# Mutational analysis of a minibinder against a BLUF domain

The target was a BLUF domain-containing protein from Stappiaceae, a member of a family of flavin-based blue-light sensors. Its site centred on a β-strand and the neighbouring loops and helices.

Target sequence: MHLVSMIYASKTKDIDDVAIDGILQKARSNNPKLGLTGVLLFNSKFFVQCLEGGRMDVNRLYNAIAKDPRHEDPVILDYREVPSRSFSEWSMAYIGESEYHEPMAFKYTTKKSFNPYDMNGDRIRAFLSEMVQVANPASG

Starting 73-residue binder: MSRRARYFLPGIDEDGNLLSEEELAKYRAVLDEAFEETGDLQDATFVLIDYLREHGPDDNTLFLIVFDEGMVN

The predicted pose of the binder on its target:
């Protein structure tokens, strides 16, 4: 019933070869999908994710993220109820058609300015949407 | 349409330009293989991040995954 959109950031430190081997040895999961959609923005330092879905599912996943040693210093940047998903299959087609006709907004978000810990919820949401728009497959 | 996971992995360098297909091919292969083995997009992403830390471009290059399902746990 309660559809939420939550954005968090974490640092991507402390992954070693032993932890990676443990991930790859994991049996193929047949877990039910959580019904989550979203976007994941990352590099070697930062991990930023927008999760959209049912309130309990989003909260459960964030609680797991907060306990996961692969996520260092996780912080919720924004948490709100929303009327609809932004990154579902239907919404993805909408973003690909681009309300953001301004590639210069993306061009002004240079590498030196990307620190998600300094961004408020509205700015990080706009940034993620612009990144998805810029990254849209060329065949579209 | 996606039954397990739908995702899109571009990379954007420090100047705001999309990475070439040649550069992305390595990273996409790591992600795809890890996702095939684990069935979990978050797990596969951490495998990729570990790879990027060893073999990737500088720390300022941004990678994006847009997903419609397949996020588990």
């Amino acid at each position: 019933m309660h559809l939420v959109s939550m954005i968090y950031a974490s640092k991507t430190k402390d992954i070693d070869d032993v932890a990676i081997d443990g991930i790859l040895q994991k049996a193929r999961s047949n877990n039910p999908k959580l019904g989550l959609t979203g976007v994941l923005l990352f590099n070697s330092k930062f991990f930023v994710q927008c999760l959209e879905g049912g309130r309990m599912d989003v909260n459960r996943l964030y609680n797991a993220i907060a306990k996961d040693p692969r996520h260092e210093d996780p912080v919720i940047l924004d948490y709100r109820e929303v009327p609809s998903r932004s990154f579902s299959e239907w919404s993805m087609a909408y973003i690909g058609e681009s309300e953001y006709h301004e590639p210069m907004a993306f061009k002004y978000t240079t590498k030196k300015s990307f620190n998600p810990y300094d961004m408020n919820g509205d700015r990080i949401r706009a940034f993620l949407s612009e990144m998805v728009q810029v990254a849209n497959p060329a065949s579209g | 349409m996606s039954r397990r996971a739908r995702y899109f992995l571009p990379g954007i360098d420090e100047d705001g330009n999309l990475l070439s297909e040649e550069e992305l091919a390595k990273y996409r292969a790591v992600l795809d293989e890890a996702f095939e083995e684990t069935g979990d997009l978050q797990d596969a992403t951490f495998v990729l991040i570990d790879y990027l830390r060893e073999h990737g471009p500088d720390d300022n290059t941004l990678f994006l995954i847009v997903f419609d399902e397949g996020m588990v746990n």

All structures and outcomes below were computed by structure prediction, and none was measured in a laboratory.

The binder's strand, Phe63 to Phe67, paired with target Gly38, Leu40 and Phe42, while its second helix lay against target Phe42, Phe47 and Arg70. Each design was compared with the reference, the best design up to that point. Mutations always refer to the binder.

## F67M and V72I

Relative to the starting design, F67M with V72I did not appreciably alter the predicted association. Binder Met67 kept the backbone hydrogen bond to target Gly38 but lost the ring's packing, while Ile72, in the final loop, reached target Leu36. The two effects may have cancelled.

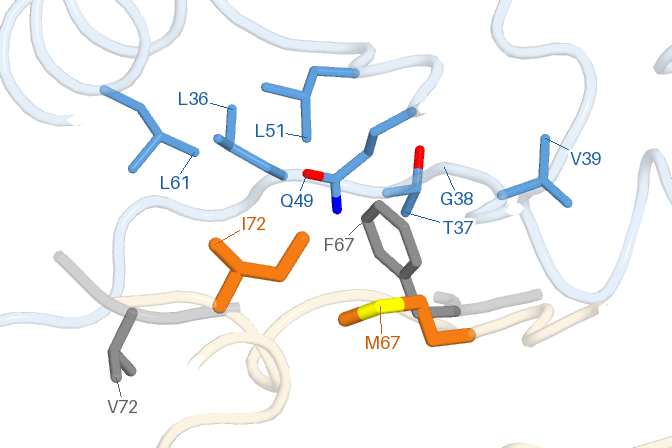
F67M and V72I near target Leu36, Gly38 and Gln49, with old side chains in gray, new ones in orange and target residues in blue. Here and below, any dashes link polar atoms that lie close in one sampled model; the text counts only contacts that most of the models share.

## E37R and Q42S

Variant E37R/Q42S was predicted to preserve affinity. Position 37, in the binder's first helix, made little contact with either charge. In the second, the shorter Ser42 gave up a hydrogen bond to target His71, which appeared dispensable.

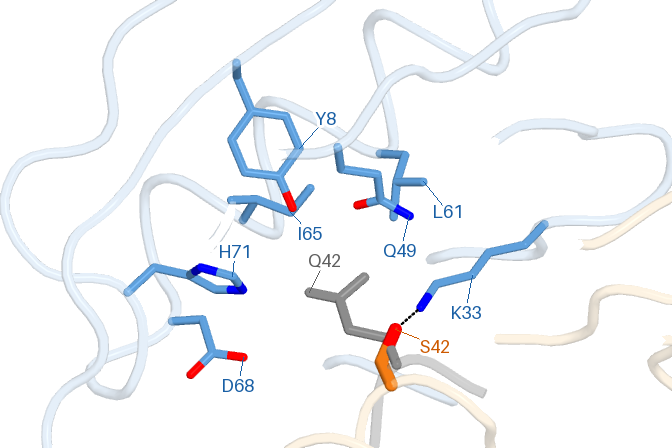
Q42S with target Tyr8, Gln49 and His71.

## L64I and E69F

Upon L64I and E69F, the modelled complex formed about as readily. Of four hydrophobic target partners, the binder's strand residue 64 retained only Met131. Its loop residue Phe69 gained packing on target Lys33 and backbone bonds to Gly35 and Leu36, possibly compensating.

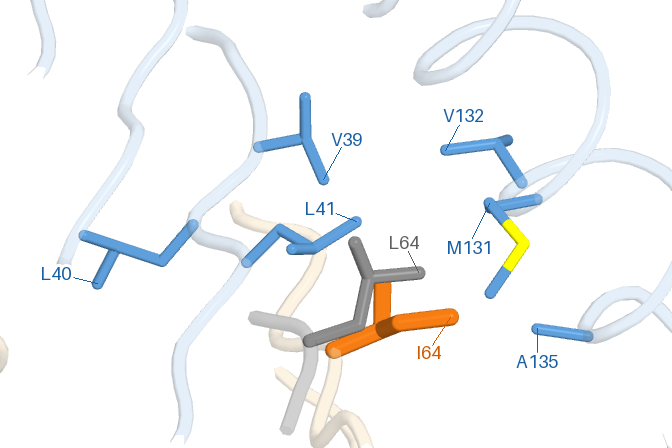
L64I with target Val39, Leu41, Met131 and Val132.

## E14D and I65F

Incorporating E14D and I65F reduced predicted affinity. The binder's loop residue 14 barely reached the target in either form. Its Phe65 kept the strand pairing with target Leu40 but lost Phe42, suggesting that a ring fitted there less well than isoleucine.

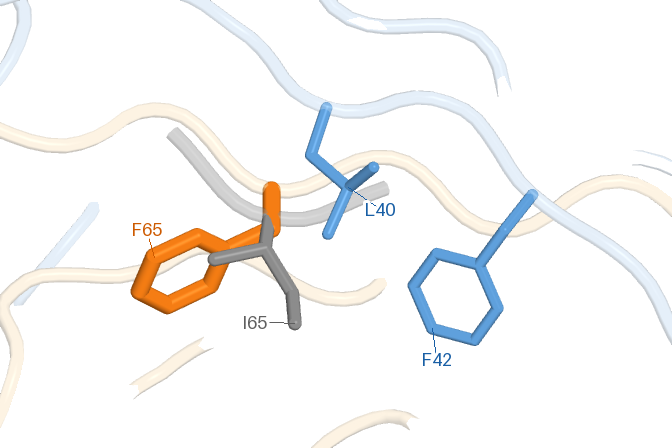
I65F with target Leu40 and Phe42.

## N60G and V72L

With N60G and V72L, the model indicated improved binding, and this design became the reference. Binder Val72 had only grazed the target, whereas Leu72 packed on target Leu36 and formed a backbone bond to Leu34, plausibly anchoring the tail. Gly60 made no steady contact, but may have eased the loop preceding the binder's strand.

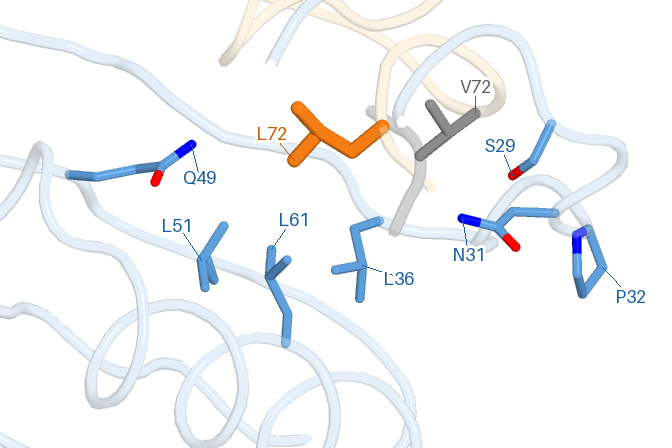
V72L with target Asn31, Pro32 and Leu36.

## R53K and F67W

With R53K and F67W, predicted affinity stayed about where it was. In the binder's second helix, Lys53 exchanged hydrogen bonds with target Thr12 and Ser44 for a bond to Lys13 and a salt bridge to Asp14. Binder Trp67 reached target Gln49 and Leu51 but lost the backbone bond to Gly38, so added bulk brought no evident gain.

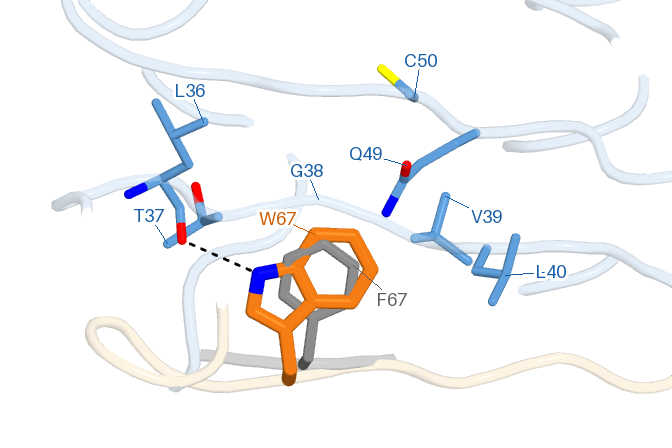
F67W with target Leu36, Gly38 and Gln49.

## I49P and F67M

Relative to the reference, I49P with F67M greatly weakened the predicted association. No reliable binding arrangement emerged. Because Met67 had been tolerated earlier, proline was the likelier cause: it could distort the binder's second helix while removing Ile49 from target Phe42 and Phe47.

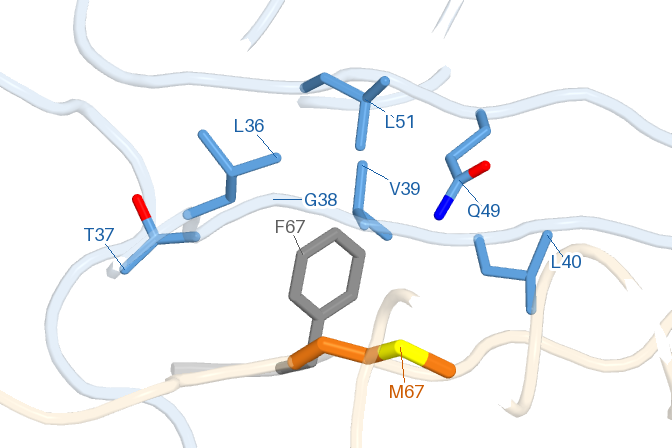
F67M with target Thr37, Gly38 and Leu40.

## V66P and F67H

Variant V66P/F67H was predicted to enhance affinity and became the reference. Near the end of the binder's strand, Pro66 added target Val132 to the existing contacts with Val39 and Met92. Binder His67 packed less widely than phenylalanine but retained the bond to target Gly38. Proline may have stiffened the backbone favourably, although neither mutation was tested alone.

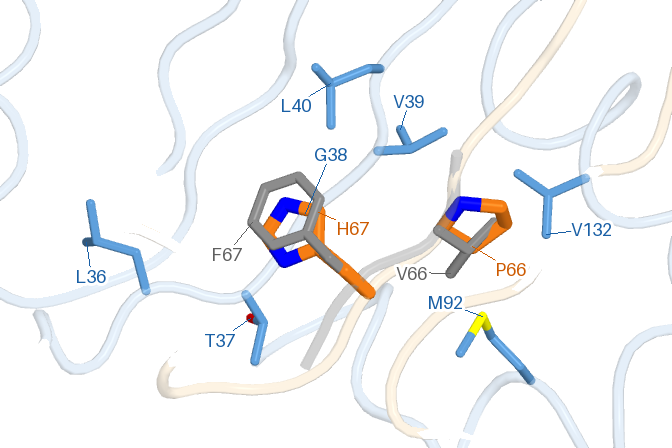
V66P and F67H with target Gly38, Val39, Met92 and Val132.

## I49H and E69T

Upon I49H and E69T, the modelled complex formed far less readily. Binder His49 gained hydrogen bonds to target Thr12, Asn43 and Ser44 but left Phe42, and Thr69 lost the glutamate's salt bridge to target Arg85. The new polar bonds probably could not replace hydrophobic packing, though both mutations may have contributed.

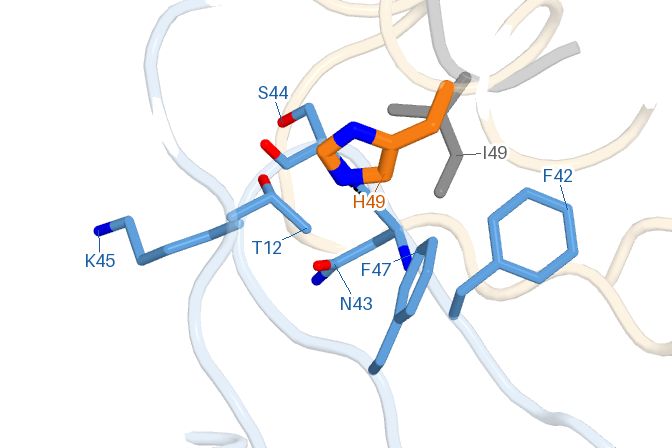
I49H with target Thr12, Phe42, Ser44 and Phe47.

## P10W and E14W

Incorporating P10W and E14W left predicted affinity essentially unchanged. The two tryptophans in the binder's first loop simply retained the earlier contacts with target Ala135 and Lys112, respectively, consistent with peripheral positions offering little to bury.

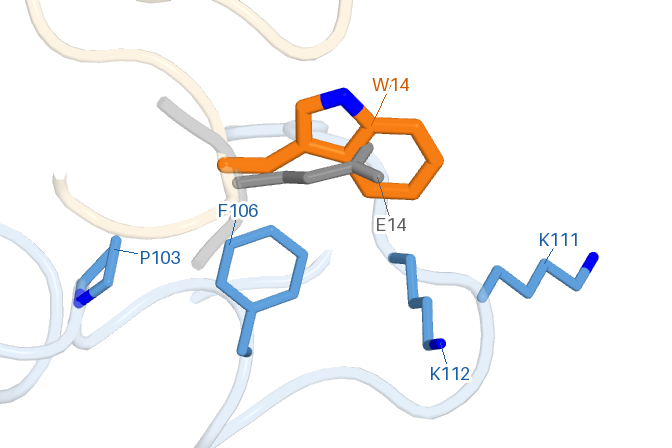
E14W with target Lys111 and Lys112.

## I65T and N73Q

With I65T and N73Q, the model indicated compromised binding. Binder Thr65, smaller and more polar than isoleucine, kept its backbone bond but no longer packed on target Leu40. The terminal Gln73 lost the asparagine's contacts with target Asn31 and Lys33. Either loss could account for the decline.

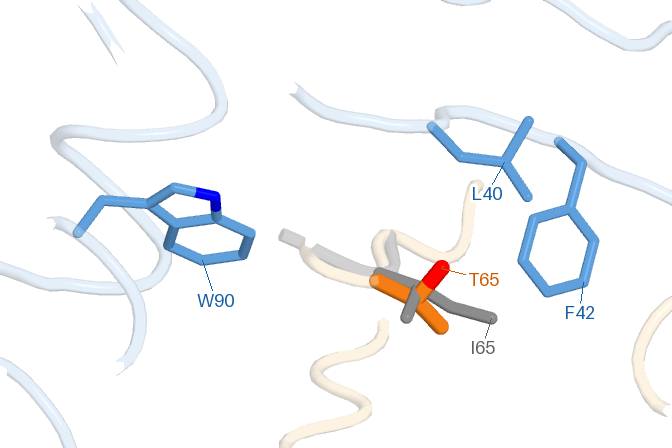
I65T with target Leu40 and Phe42.

## L64M and L72H

With L64M and L72H, predicted affinity fell. Binder Met64 kept all of the leucine's partners, whereas His72 traded the target Leu34 backbone bond and Leu36 packing for contact with Lys33. Binder Gly70 also lost its bond to target Leu34, pointing to a loosened tail.

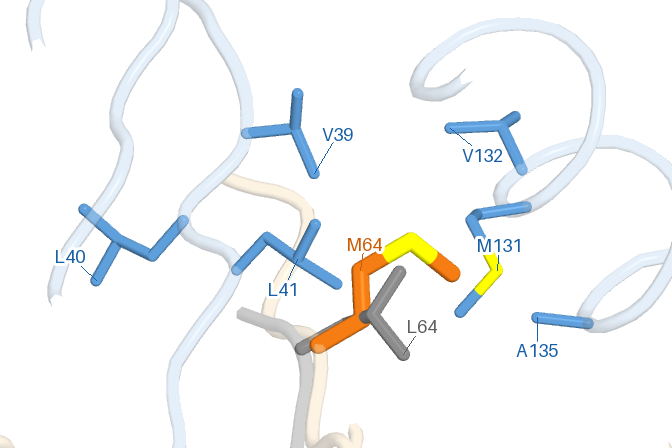
L64M with target Val39, Leu41, Met131 and Val132.

## L64V and H67F

Relative to the reference, L64V with H67F hardly altered the predicted association. The smaller binder Val64 lost target Val39 and Met131, while Phe67 regained Val39 and Leu40. Histidine thus appeared inessential, which indirectly favoured Pro66 as the source of the earlier gain.

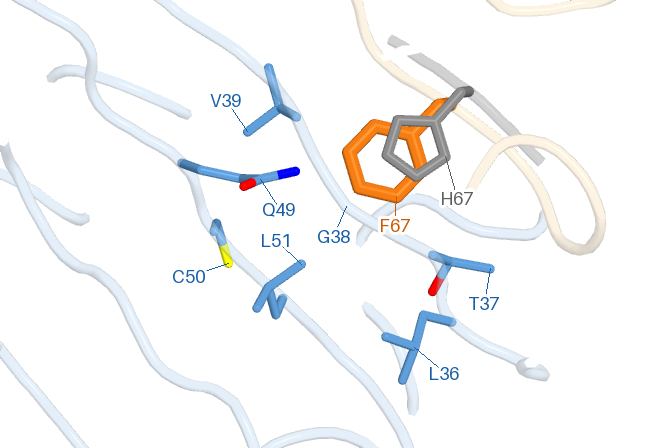
H67F with target Thr37, Gly38 and Val39.

## D43E and R53K

Variant D43E/R53K was predicted to lower affinity. Both binder helix residues kept their salt bridges, to target Arg70 and Asp14 respectively, but the longer Glu43 also approached target Asp68. Since Lys53 had been tolerated before, repulsion between these acids was a plausible cause.

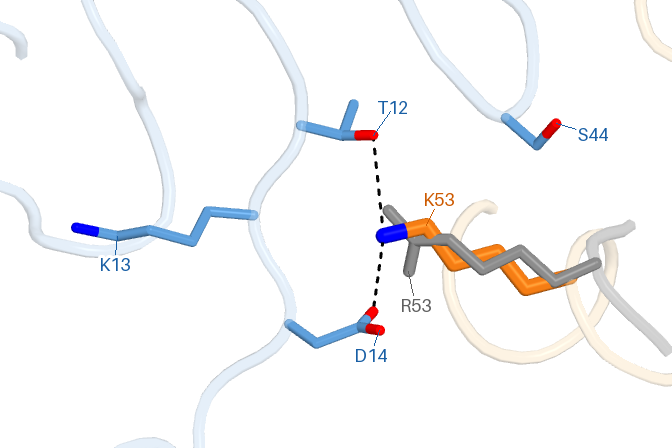
R53K with target Thr12, Asp14 and Ser44.

## T45F and I65V

Upon T45F and I65V, the complex was predicted to form far less readily, and could not be modelled with confidence. Binder Thr45 and Ile65 had both packed on target Leu40 and Phe42. A ring at 45 may have overcrowded this shared patch, while valine may have covered it less fully.

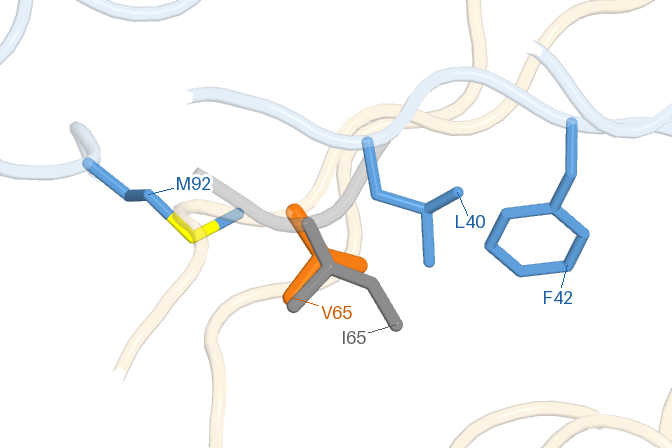
I65V with target Leu40 and Phe42.

## D43S and I65E

Incorporating D43S and I65E sharply reduced predicted affinity, leaving no dependable model of the complex. Binder Ser43 could not form the salt bridge to target Arg70, and Glu65 would have placed a charge against target Leu40 and Phe42, probably at a high desolvation cost.

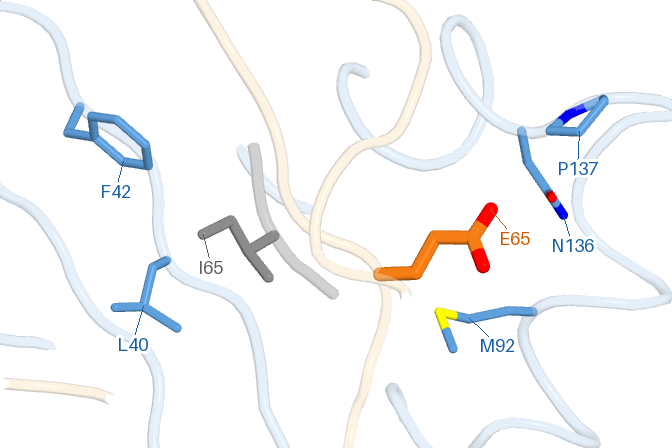
I65E laid onto the reference pose, with target Leu40 and Phe42.

## L48F and E69L

With L48F and E69L, the model indicated poorer binding. In the binder's second helix, Phe48 still packed on target Phe42. Binder Leu69 moved to target Lys33 and Leu36, giving up the Arg85 salt bridge. That loss may have mattered, although Phe69 had been tolerated in the starting design, which lacked the bridge.

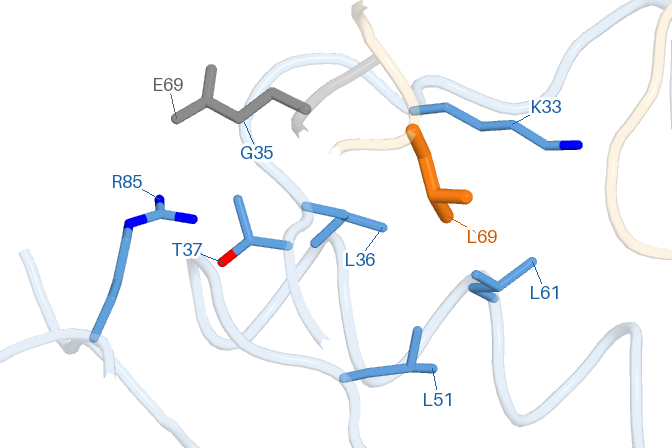
E69L with target Lys33, Leu36 and Arg85.

## E14Q and H67R

With E14Q and H67R, predicted affinity fell. Binder Gln14 largely withdrew from target Lys112, while Arg67 added packing on target Leu36 and Leu51 and a hydrogen bond to Gln49. These contacts did not clearly explain the decline, though partial burial of arginine's charge may have contributed.

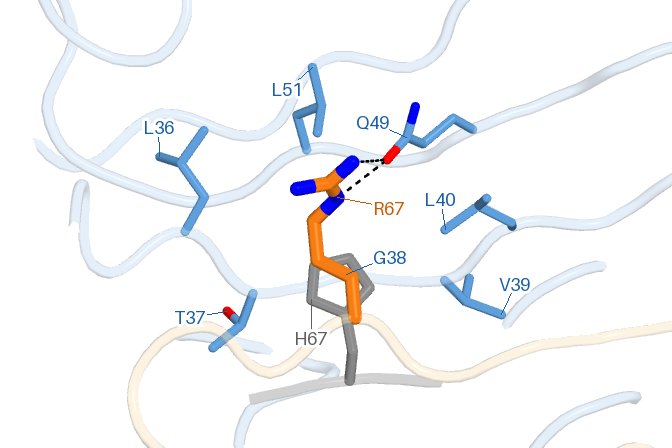
H67R with target Leu36, Gln49 and Leu51.

## The final design and the target's preferences

The best design carried N60G, V66P, F67H and V72L, and was predicted to bind far better than the starting design, with a confidently modelled interface.

Final sequence: MSRRARYFLPGIDEDGNLLSEEELAKYRAVLDEAFEETGDLQDATFVLIDYLREHGPDDGTLFLIPHDEGMLN

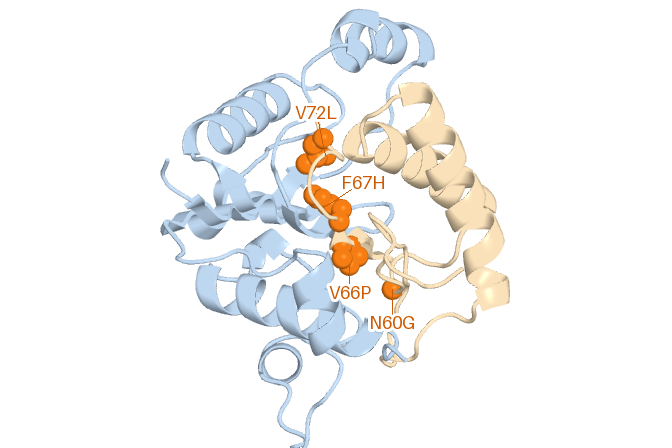
The final complex, with the target in pale blue, the binder in pale orange and the mutated side chains as orange spheres.

Because mutations came in pairs, individual assignments remained inferences. The predictions favoured a binder strand paired with target Gly38, Leu40 and Phe42, and a helix covering target Phe42 and Phe47. Within this core they favoured isoleucine at binder positions 49 and 65 and the small threonine at 45. Binder position 64 accepted several aliphatic residues, and 67 several uncharged ones.

Around the core, the predictions favoured binder Pro66 against target Val39, Met92 and Val132, and binder Leu72 on target Leu36. They also supported binder Asp43 opposite target Arg70, Glu69 opposite Arg85, and a basic residue at 53 near Asp14. They argued against proline in the binding helix, bulky, polar or charged replacements over target Leu40 and Phe42, and mutations that released the binder's tail from target Leu34 and Leu36.